User: The target is inosose dehydratase from Bacteroidota: MQNRRDFIKRASLLLASGMVMPNFLYSRNNGISLQTGSSKYIGLQLYSLRDMVKDAGIRKTLETVAQMGYNNLETAAYNDGKIYGLEPAEFKKMVDDLGMKATSAHLGHELSGDYEADMAWWSKAIDAHNTAGFKYMIMPWAPLKGERATLDNIKRYADYFSEIGLKTAASSIRFGYHNHDFEFKGKIDGTPLYDLLMEHTSTDHVCFELDVYWAQKGGYDPVEYMKKYPKRIQLLHIKDETAIGVQNVVDYKAVFEQAYAAGVIKDWYAEIERYDGTPEEDVKKSYDFLAAADFVK

The starting design is a 79-residue minibinder: MKKDTTGKSATEVAKDIAALVEEYAEDGDSEDEILDKLEEDYDDDELDDAYQFVKMNGEELFPGKAKLISLAQRVLLKL

In silico complex, binder last:
Amino acid sequence: MQNRRDFIKRASLLLASGMVMPNFLYSRNNGISLQTGSSKYIGLQLYSLRDMVKDAGIRKTLETVAQMGYNNLETAAYNDGKIYGLEPAEFKKMVDDLGMKATSAHLGHELSGDYEADMAWWSKAIDAHNTAGFKYMIMPWAPLKGERATLDNIKRYADYFSEIGLKTAASSIRFGYHNHDFEFKGKIDGTPLYDLLMEHTSTDHVCFELDVYWAQKGGYDPVEYMKKYPKRIQLLHIKDETAIGVQNVVDYKAVFEQAYAAGVIKDWYAEIERYDGTPEEDVKKSYDFLAAADFVK
Amino acid sequence: MKKDTTGKSATEVAKDIAALVEEYAEDGDSEDEILDKLEEDYDDDELDDAYQFVKMNGEELFPGKAKLISLAQRVLLKL
């Protein structure tokens, strides 16, 4: 990538010029509503601030995220009918009051050998997320690596996902799966596990959240996959080695241009999992990069 | 010396690793000491699966133990 450094310098210059002059001055006159961000729709996976959630609580974390300018959220802490320990309606109100939306949730429940209990677990989770107004419920991992990467297990999990998706559809929620690198590195007769999950899951009831960083770590061009499955990939994780805008190992311009061309991708989320600075510093830096980037709407 | 995990599912191995993180933390081991012990016993794929399992199931695994969940996430992510 011969122009990565030039891109970073151009984005940094645009960020510095655009953010300091007009928007900063105007926001001082109107308080919190002008501090909640730009006209852009920028999402965050809240796992990016997982330590702040544990140390300072979910309310303080959401306030911080809103002040940075993020306006769309993906959650990461569902347990036993509660979202970050809150009743679903209470969580929804907290997010709404801060001028944001929580549109997607990462959660998961593996096949246990008691299928009726497994589906009851999902029914309870679906009720919680329906009450909280979520659009998506995304399982971010399944035990399909190594010796478990067999066609039988892929088909078992694909059927499981498809039945979960049938249940979520009754509440107008889409169910999906989020990849890491192993779904691309692992192959059965030369076919990546990712493609097998696409092939064996219901096209009506299972969508995919493509993590562009992990697809690339798995050895595949995320933009080519977005072109290959333009109706199935409905969400993106925007992710890098650390803060977005620093290493730039992913060609974000190409990713966003393809997302807008496909038209079905309405929600996407930055995820910062490893940090150069503090989590808060890197999440803010990532927002600033995305807000300044000409290729992000 | 790697532990023999033959016959265990990825989820069973991940639960065993999570239980060891709790045991070592209760023994007073530092994050680096816990990581070193885990790396002696498990390969990178097993440890990565454990990270994903804790990331997805931490509240269920360690109910009410936010500091332990955070510790497990930090230790397992260093791999």

How does it sit?

Reply: The binder's third helix supplies most of the interface. Its Asp48 and Asp49 pair with target Lys145, its Gln52 and Met56 rest against target Trp141, and its Tyr51 and Lys55 meet target Tyr47 and Glu273. The first and fourth helices add contacts, including those of Ala10 and Leu77. All structures and binding outcomes here are predictions, with no experiments behind them.

User: Binder Asp49 touches target Trp141 and Lys145, and binder Gln73 touches target Tyr47. Is weaker binding predicted for Asp49→Val + Gln73→Val?

Reply: Yes, far weaker binding is predicted, and the start remains the incumbent. No reliable bound arrangement emerges. Losing the salt bridge may contribute, but the two changes cannot be separated.

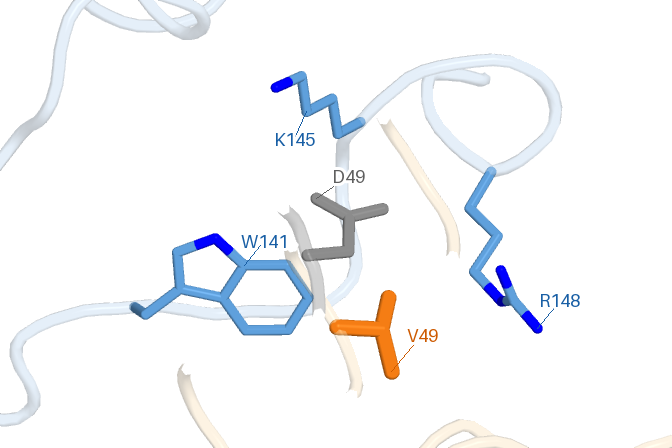
Asp49→Val beside target Trp141, Lys145 and Arg148, with the old side chain gray, the new orange and target residues blue. Here and below, any dashes link polar atoms that lie close in one sampled model; some don't hold up in repeat predictions, and the text doesn't count them.

User: Binder Met56 lies against target Gly108, Pro140 and Trp141, and binder Leu77 against target Glu273 and Arg274. How would Met56→Glu + Leu77→Pro change engagement?

Reply: Predicted engagement weakens greatly, and the binder cannot be placed with confidence. Glutamate may be costly against a largely nonpolar patch, and proline may distort the fourth helix.

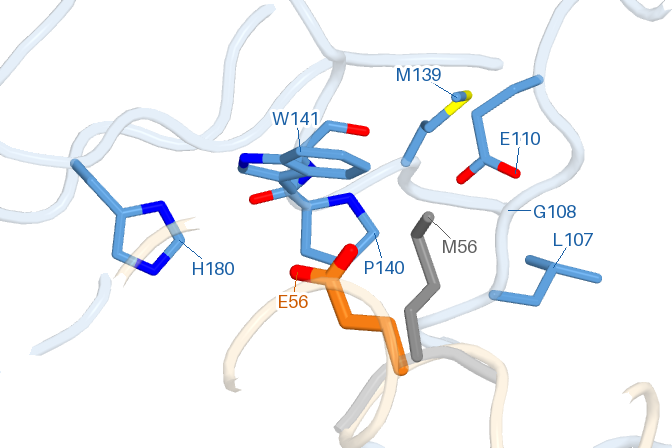
Met56→Glu, overlaid on the incumbent's pose, near target Gly108, Pro140 and Trp141.

User: Binder Asp49 pairs with target Lys145, while binder Phe53 leans on target Glu110. With Asp49→Leu + Phe53→Val, would modelled binding get stronger?

Reply: Yes, it is predicted to get much stronger, and this variant becomes the incumbent. Both new side chains touch target Trp141, and the leucine also reaches target Arg148. Binder Ala10 and Thr11 gain backbone hydrogen bonds to target Glu110, although some contacts vanish, including binder Glu59's salt bridge to target Lys54. A smaller residue at 53 may let the first helix approach, but neither change is tested alone.

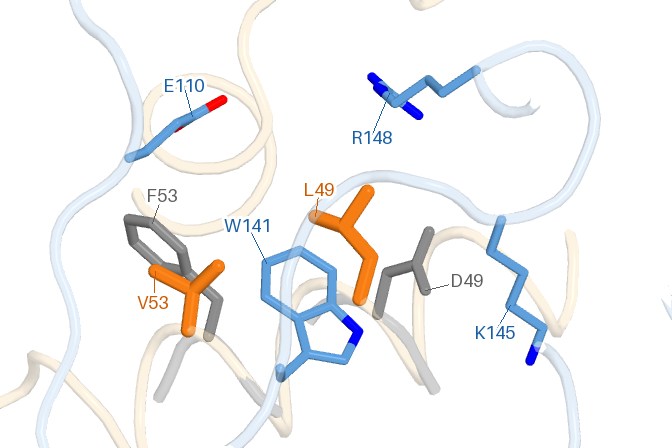
Asp49→Leu + Phe53→Val with target Glu110, Trp141, Lys145 and Arg148.

User: Binder Leu49 now touches target Trp141 and Arg148, while binder Asp41 and Lys67, in the second and fourth helices, have no lasting contacts. Would you expect Asp41→Leu + Leu49→Asp + Lys67→Asp to destabilise the complex?

Reply: No, the complex is predicted to be stabilised, and all three changes carry forward. The restored Asp49 hydrogen-bonds to target Trp141 and pairs with target Lys145 and Arg148. Binder Asp67 gains a salt bridge to target Lys54, while binder Leu41 stays off the interface. Better charge matching is a plausible reason, though each change's share is unknown.

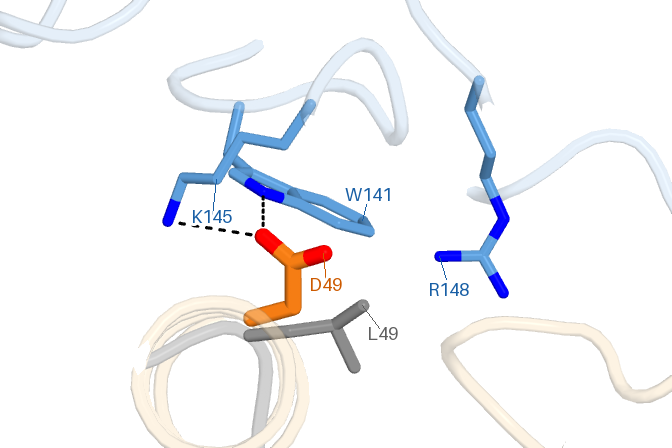
Leu49→Asp among target Trp141, Lys145 and Arg148.

User: Binder Ala10 contacts target Glu110 and Trp141, and binder Gln73 now only grazes target Tyr47 and Arg50. Is Ala10→Glu + Gln73→Ser expected to be a gain-of-affinity pair?

Reply: No, predicted affinity is about the same, so the incumbent stays. The glutamate pairs with target Arg148, but binder Asp49 loses that partner, and the like-charged target Glu110 is close. These effects may cancel. The serine hardly touches the target.

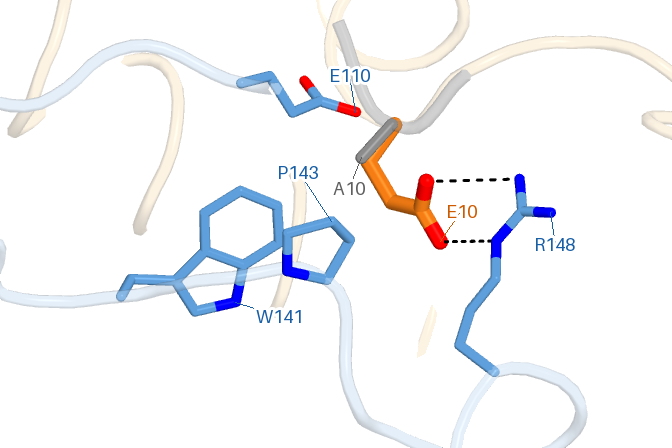
Ala10→Glu near target Glu110, Trp141, Pro143 and Arg148.

User: Binder Ala10, Ser70 and Leu77 rest on target Trp141, Lys54 and the Glu273–Arg274 loop, respectively. Is Ala10→Tyr + Ser70→Asn + Leu77→Glu expected to bind less well than the incumbent?

Reply: Yes, much weaker binding is predicted. The tyrosine touches target Trp141, Pro143 and Arg148, but the first helix loses its backbone hydrogen bonds to target Glu110. The asparagine keeps the serine's contact, while the glutamate leaves the loop to pair with target Arg50. Crowding at 10 and lost packing at 77 could both contribute.

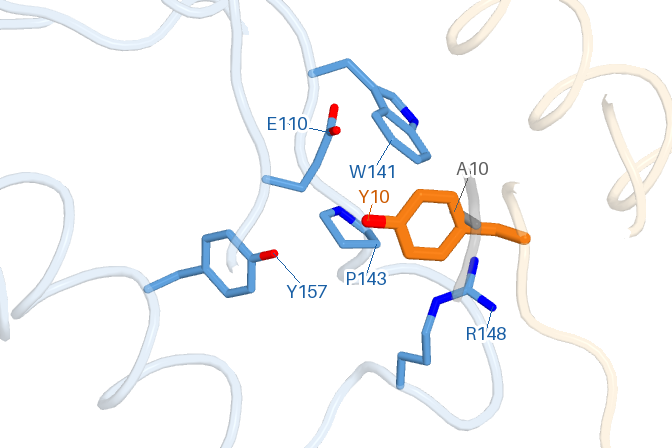
Ala10→Tyr with target Glu110, Trp141, Pro143 and Arg148.

User: Binder Asn57 hydrogen-bonds to the backbone of target Gly108, and binder Ala66 brushes target Lys54. What would Asn57→Ala + Ala66→Pro do to engagement?

Reply: Modelled engagement is essentially unchanged, and neither change is kept. Both new residues lightly touch the same partners. The hydrogen bond is gone, suggesting that it is dispensable.

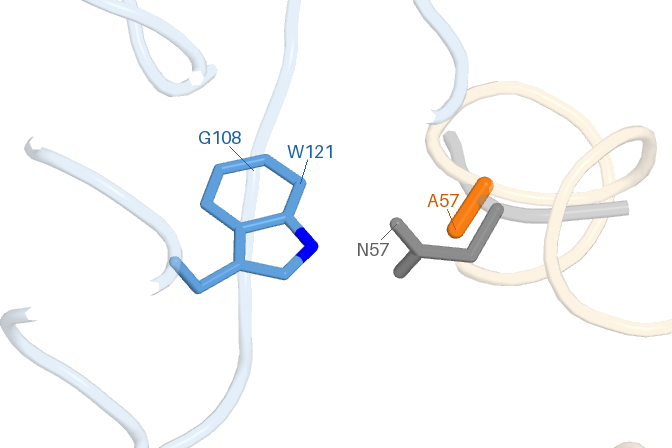
Asn57→Ala beside target Gly108 and Trp121.

User: Binder Asp49 bridges target Lys145 and Arg148, and binder Met56 covers target Gly108, Pro140 and Trp141. If the binder carried Asp49→Asn + Met56→Tyr, would it be expected to bind more strongly?

Reply: No, binding is predicted to weaken instead. The tyrosine keeps much of the packing and hydrogen-bonds to target His106, but the asparagine makes only glancing contacts. Binder Asp45 and Glu46 take over the salt bridges, while binder Tyr51, Gln52 and Leu77 lose some packing. The lost charge or the bulkier ring may shift the binder.

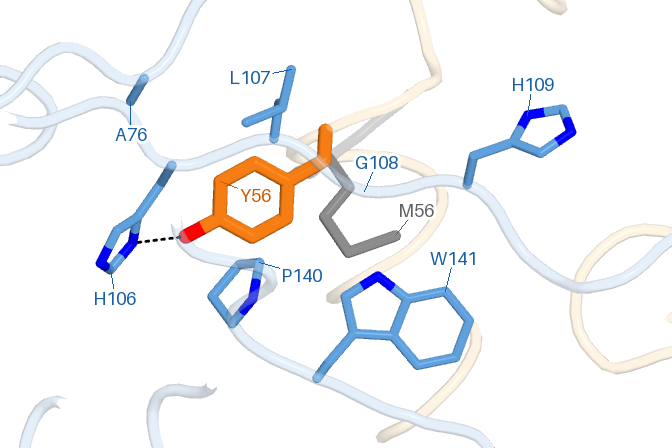
Met56→Tyr among target His106, Gly108, Pro140 and Trp141.

User: Binder Ser9, in a loop, skims target Glu110 and Arg148, and binder Ala10 touches target Glu110 and Trp141. Binder Tyr51 packs against and hydrogen-bonds to target Tyr47 and Glu273. Would Ser9→Val + Ala10→Thr + Tyr51→Met destabilise the complex?

Reply: Yes, a less stable complex is expected. The valine remains peripheral, and the threonine adds hydrogen bonds to target Glu110 and Arg148. However, the methionine finds no steady partner, binder Leu77 loses its packing, and binder Asp49 parts from target Arg148. Those losses probably outweigh the new bonds.

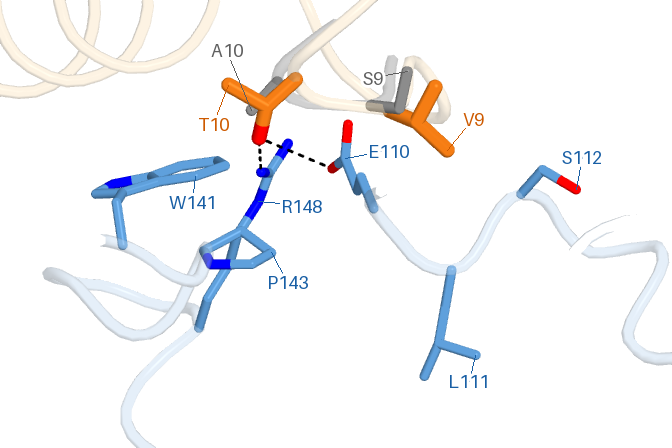
Ser9→Val + Ala10→Thr near target Glu110, Trp141 and Arg148.

User: Binder Tyr51 and Leu77 together hold target Tyr47, Glu273 and Arg274. Does Tyr51→Lys + Leu77→Glu raise computed affinity?

Reply: No, it reduces predicted affinity. The lysine makes no lasting contact, despite the acidic target Glu273. The glutamate hydrogen-bonds to target Tyr47 and pairs with target Arg50, which apparently cannot replace the fit of the ring and the leucine.

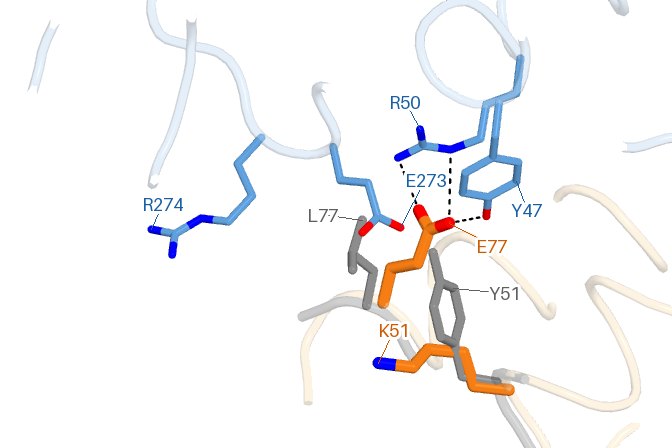
Tyr51→Lys + Leu77→Glu with target Tyr47, Arg50, Glu273 and Arg274.

User: Binder Met56 sits on the target's Pro140–Trp141 patch, binder Glu59 touches target Asn79, and binder Asp67 pairs with target Lys54. Is poorer binding expected from Met56→Asp + Glu59→His + Asp67→Arg?

Reply: Yes, far poorer binding is predicted, with no dependable placement from which to read contacts. Plausibly, aspartate is hard to bury on that patch and arginine repels the target's lysine.

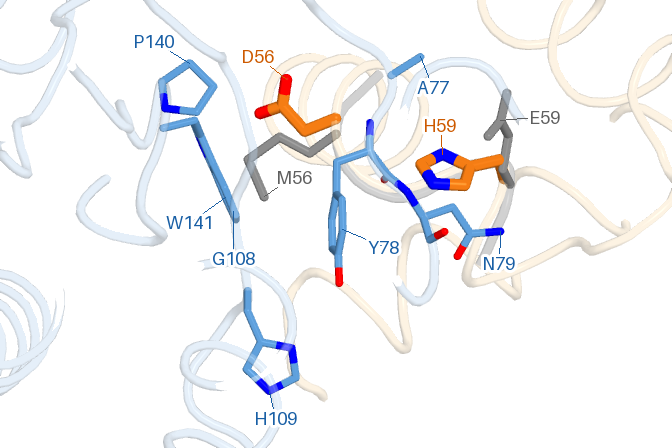
Met56→Asp + Glu59→His, overlaid on the incumbent's pose, near target Asn79, Gly108, Pro140 and Trp141.

User: Binder Lys8 hydrogen-bonds through its backbone to target Arg148, while binder Asp45 and Glu59 touch target Lys145 and Asn79, respectively. How would Lys8→Val + Asp45→Glu + Glu59→Val alter engagement?

Reply: Computed engagement stays about level, and the incumbent stands. These contacts all persist, probably because neither a backbone bond nor simple packing demands the original side chain.

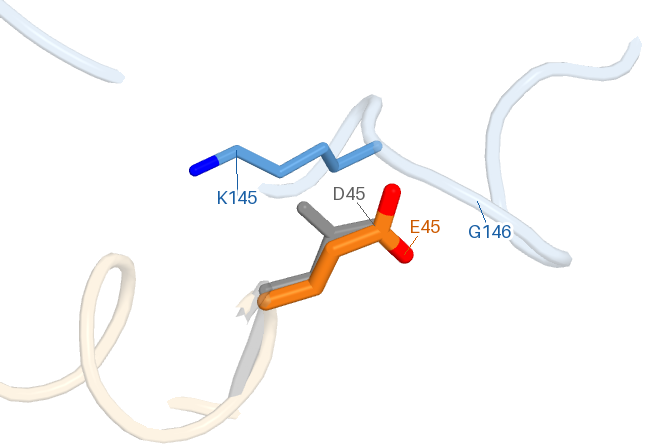
Asp45→Glu beside target Lys145 and Gly146.

User: Binder Asp45 lies against target Lys145, and binder Ala66 just reaches target Lys54. Would Asp45→Asn + Ala66→Gly strengthen modelled binding?

Reply: No, predicted binding stays about the same, and neither change is kept. Both contacts remain similar. The incumbent's Asp45 forms no steady salt bridge, which may explain why its charge seems expendable.

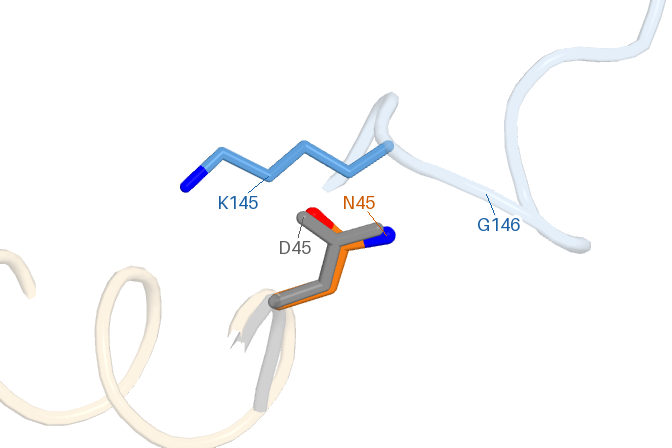
Asp45→Asn beside target Lys145 and Gly146.

User: Binder Asp49 engages target Trp141, Lys145 and Arg148, while binder Tyr51 and Leu77 meet the surface around target Glu273. Would you expect Asp49→Val + Tyr51→Val + Leu77→Val to destabilise the complex?

Reply: Yes, destabilisation is predicted. Binder Val49 retains only packing against target Trp141, the other valines lack steady contacts, and binder Gln52 loses its hydrogen bond to target His180. Valine offers no charge at 49 and is probably too short at 51 and 77.

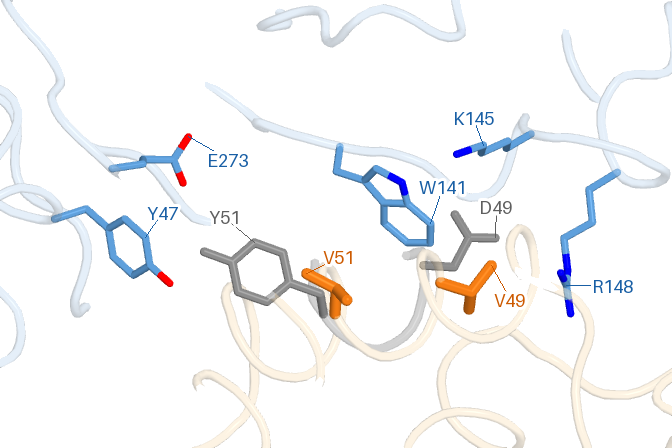
Asp49→Val + Tyr51→Val with target Tyr47, Trp141, Lys145, Arg148 and Glu273.

User: Binder Ala18 and Ala72, in the first and fourth helices, have no consistent target contact. Does Ala18→Met + Ala72→Phe improve computed affinity?

Reply: No, predicted affinity is comparable, so the incumbent stays. Neither larger side chain engages the target, which probably explains the result, although binder Met56 and Ala66 pick up some packing.

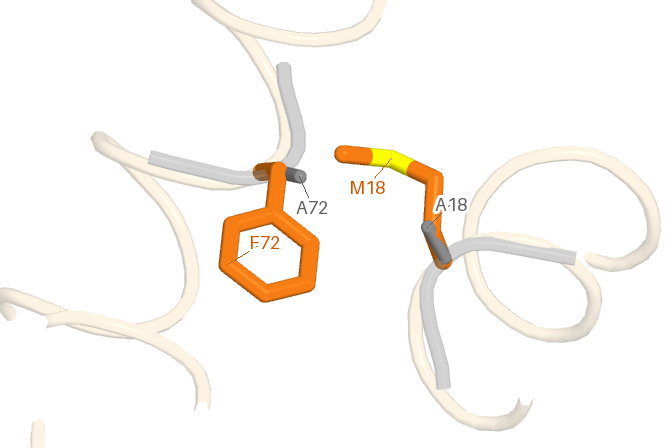
Ala18→Met + Ala72→Phe, with no target residue near enough to draw.

User: Which design ranks best overall?

Reply: The one carrying Asp41→Leu + Phe53→Val + Lys67→Asp, with Asp49 restored. It has a confidently modelled interface and is predicted to bind far better than the start.

Its sequence is: MKKDTTGKSATEVAKDIAALVEEYAEDGDSEDEILDKLEELYDDDELDDAYQVVKMNGEELFPGKADLISLAQRVLLKL

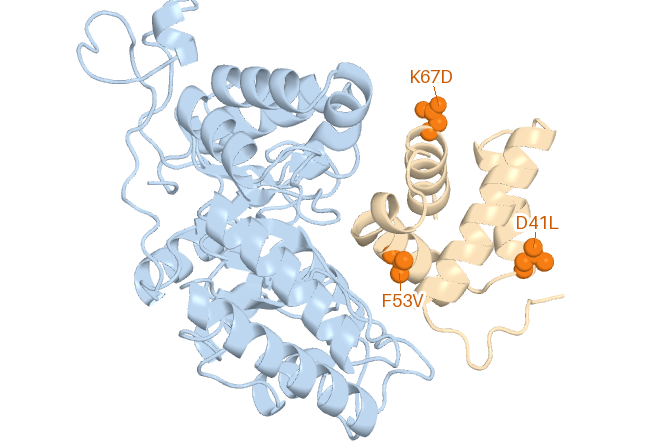
The whole final complex, with the target pale blue, the binder pale orange and side chains that differ from the start as orange spheres.

User: What does this target want from a binder?

Reply: The predictions favor a third helix that combines close packing with matched charges. Binder Val53 and Met56 give target Trp141 nonpolar company, binder Gln52 hydrogen-bonds to target His180, and binder Tyr51 offers a ring and hydroxyl to target Tyr47 and Glu273. Acidic residues at 48 and 49 face the target's Lys145–Arg148 loop, while binder Lys55 pairs with target Glu271 and Glu273.

On the flanks, they favor leucine at 77, aspartate at 67 opposite target Lys54, and a first helix whose backbone reaches target Glu110. Binder positions 8, 18, 45, 57, 66 and 72 appear tolerant.

Because the changes come in groups, the cautions are inferences: avoid acidic residues at 56, a bulky ring at 10, and replacing Tyr51 or Leu77. New hydrogen bonds or salt bridges bring no predicted gain in variants that give up the packing around target Glu273.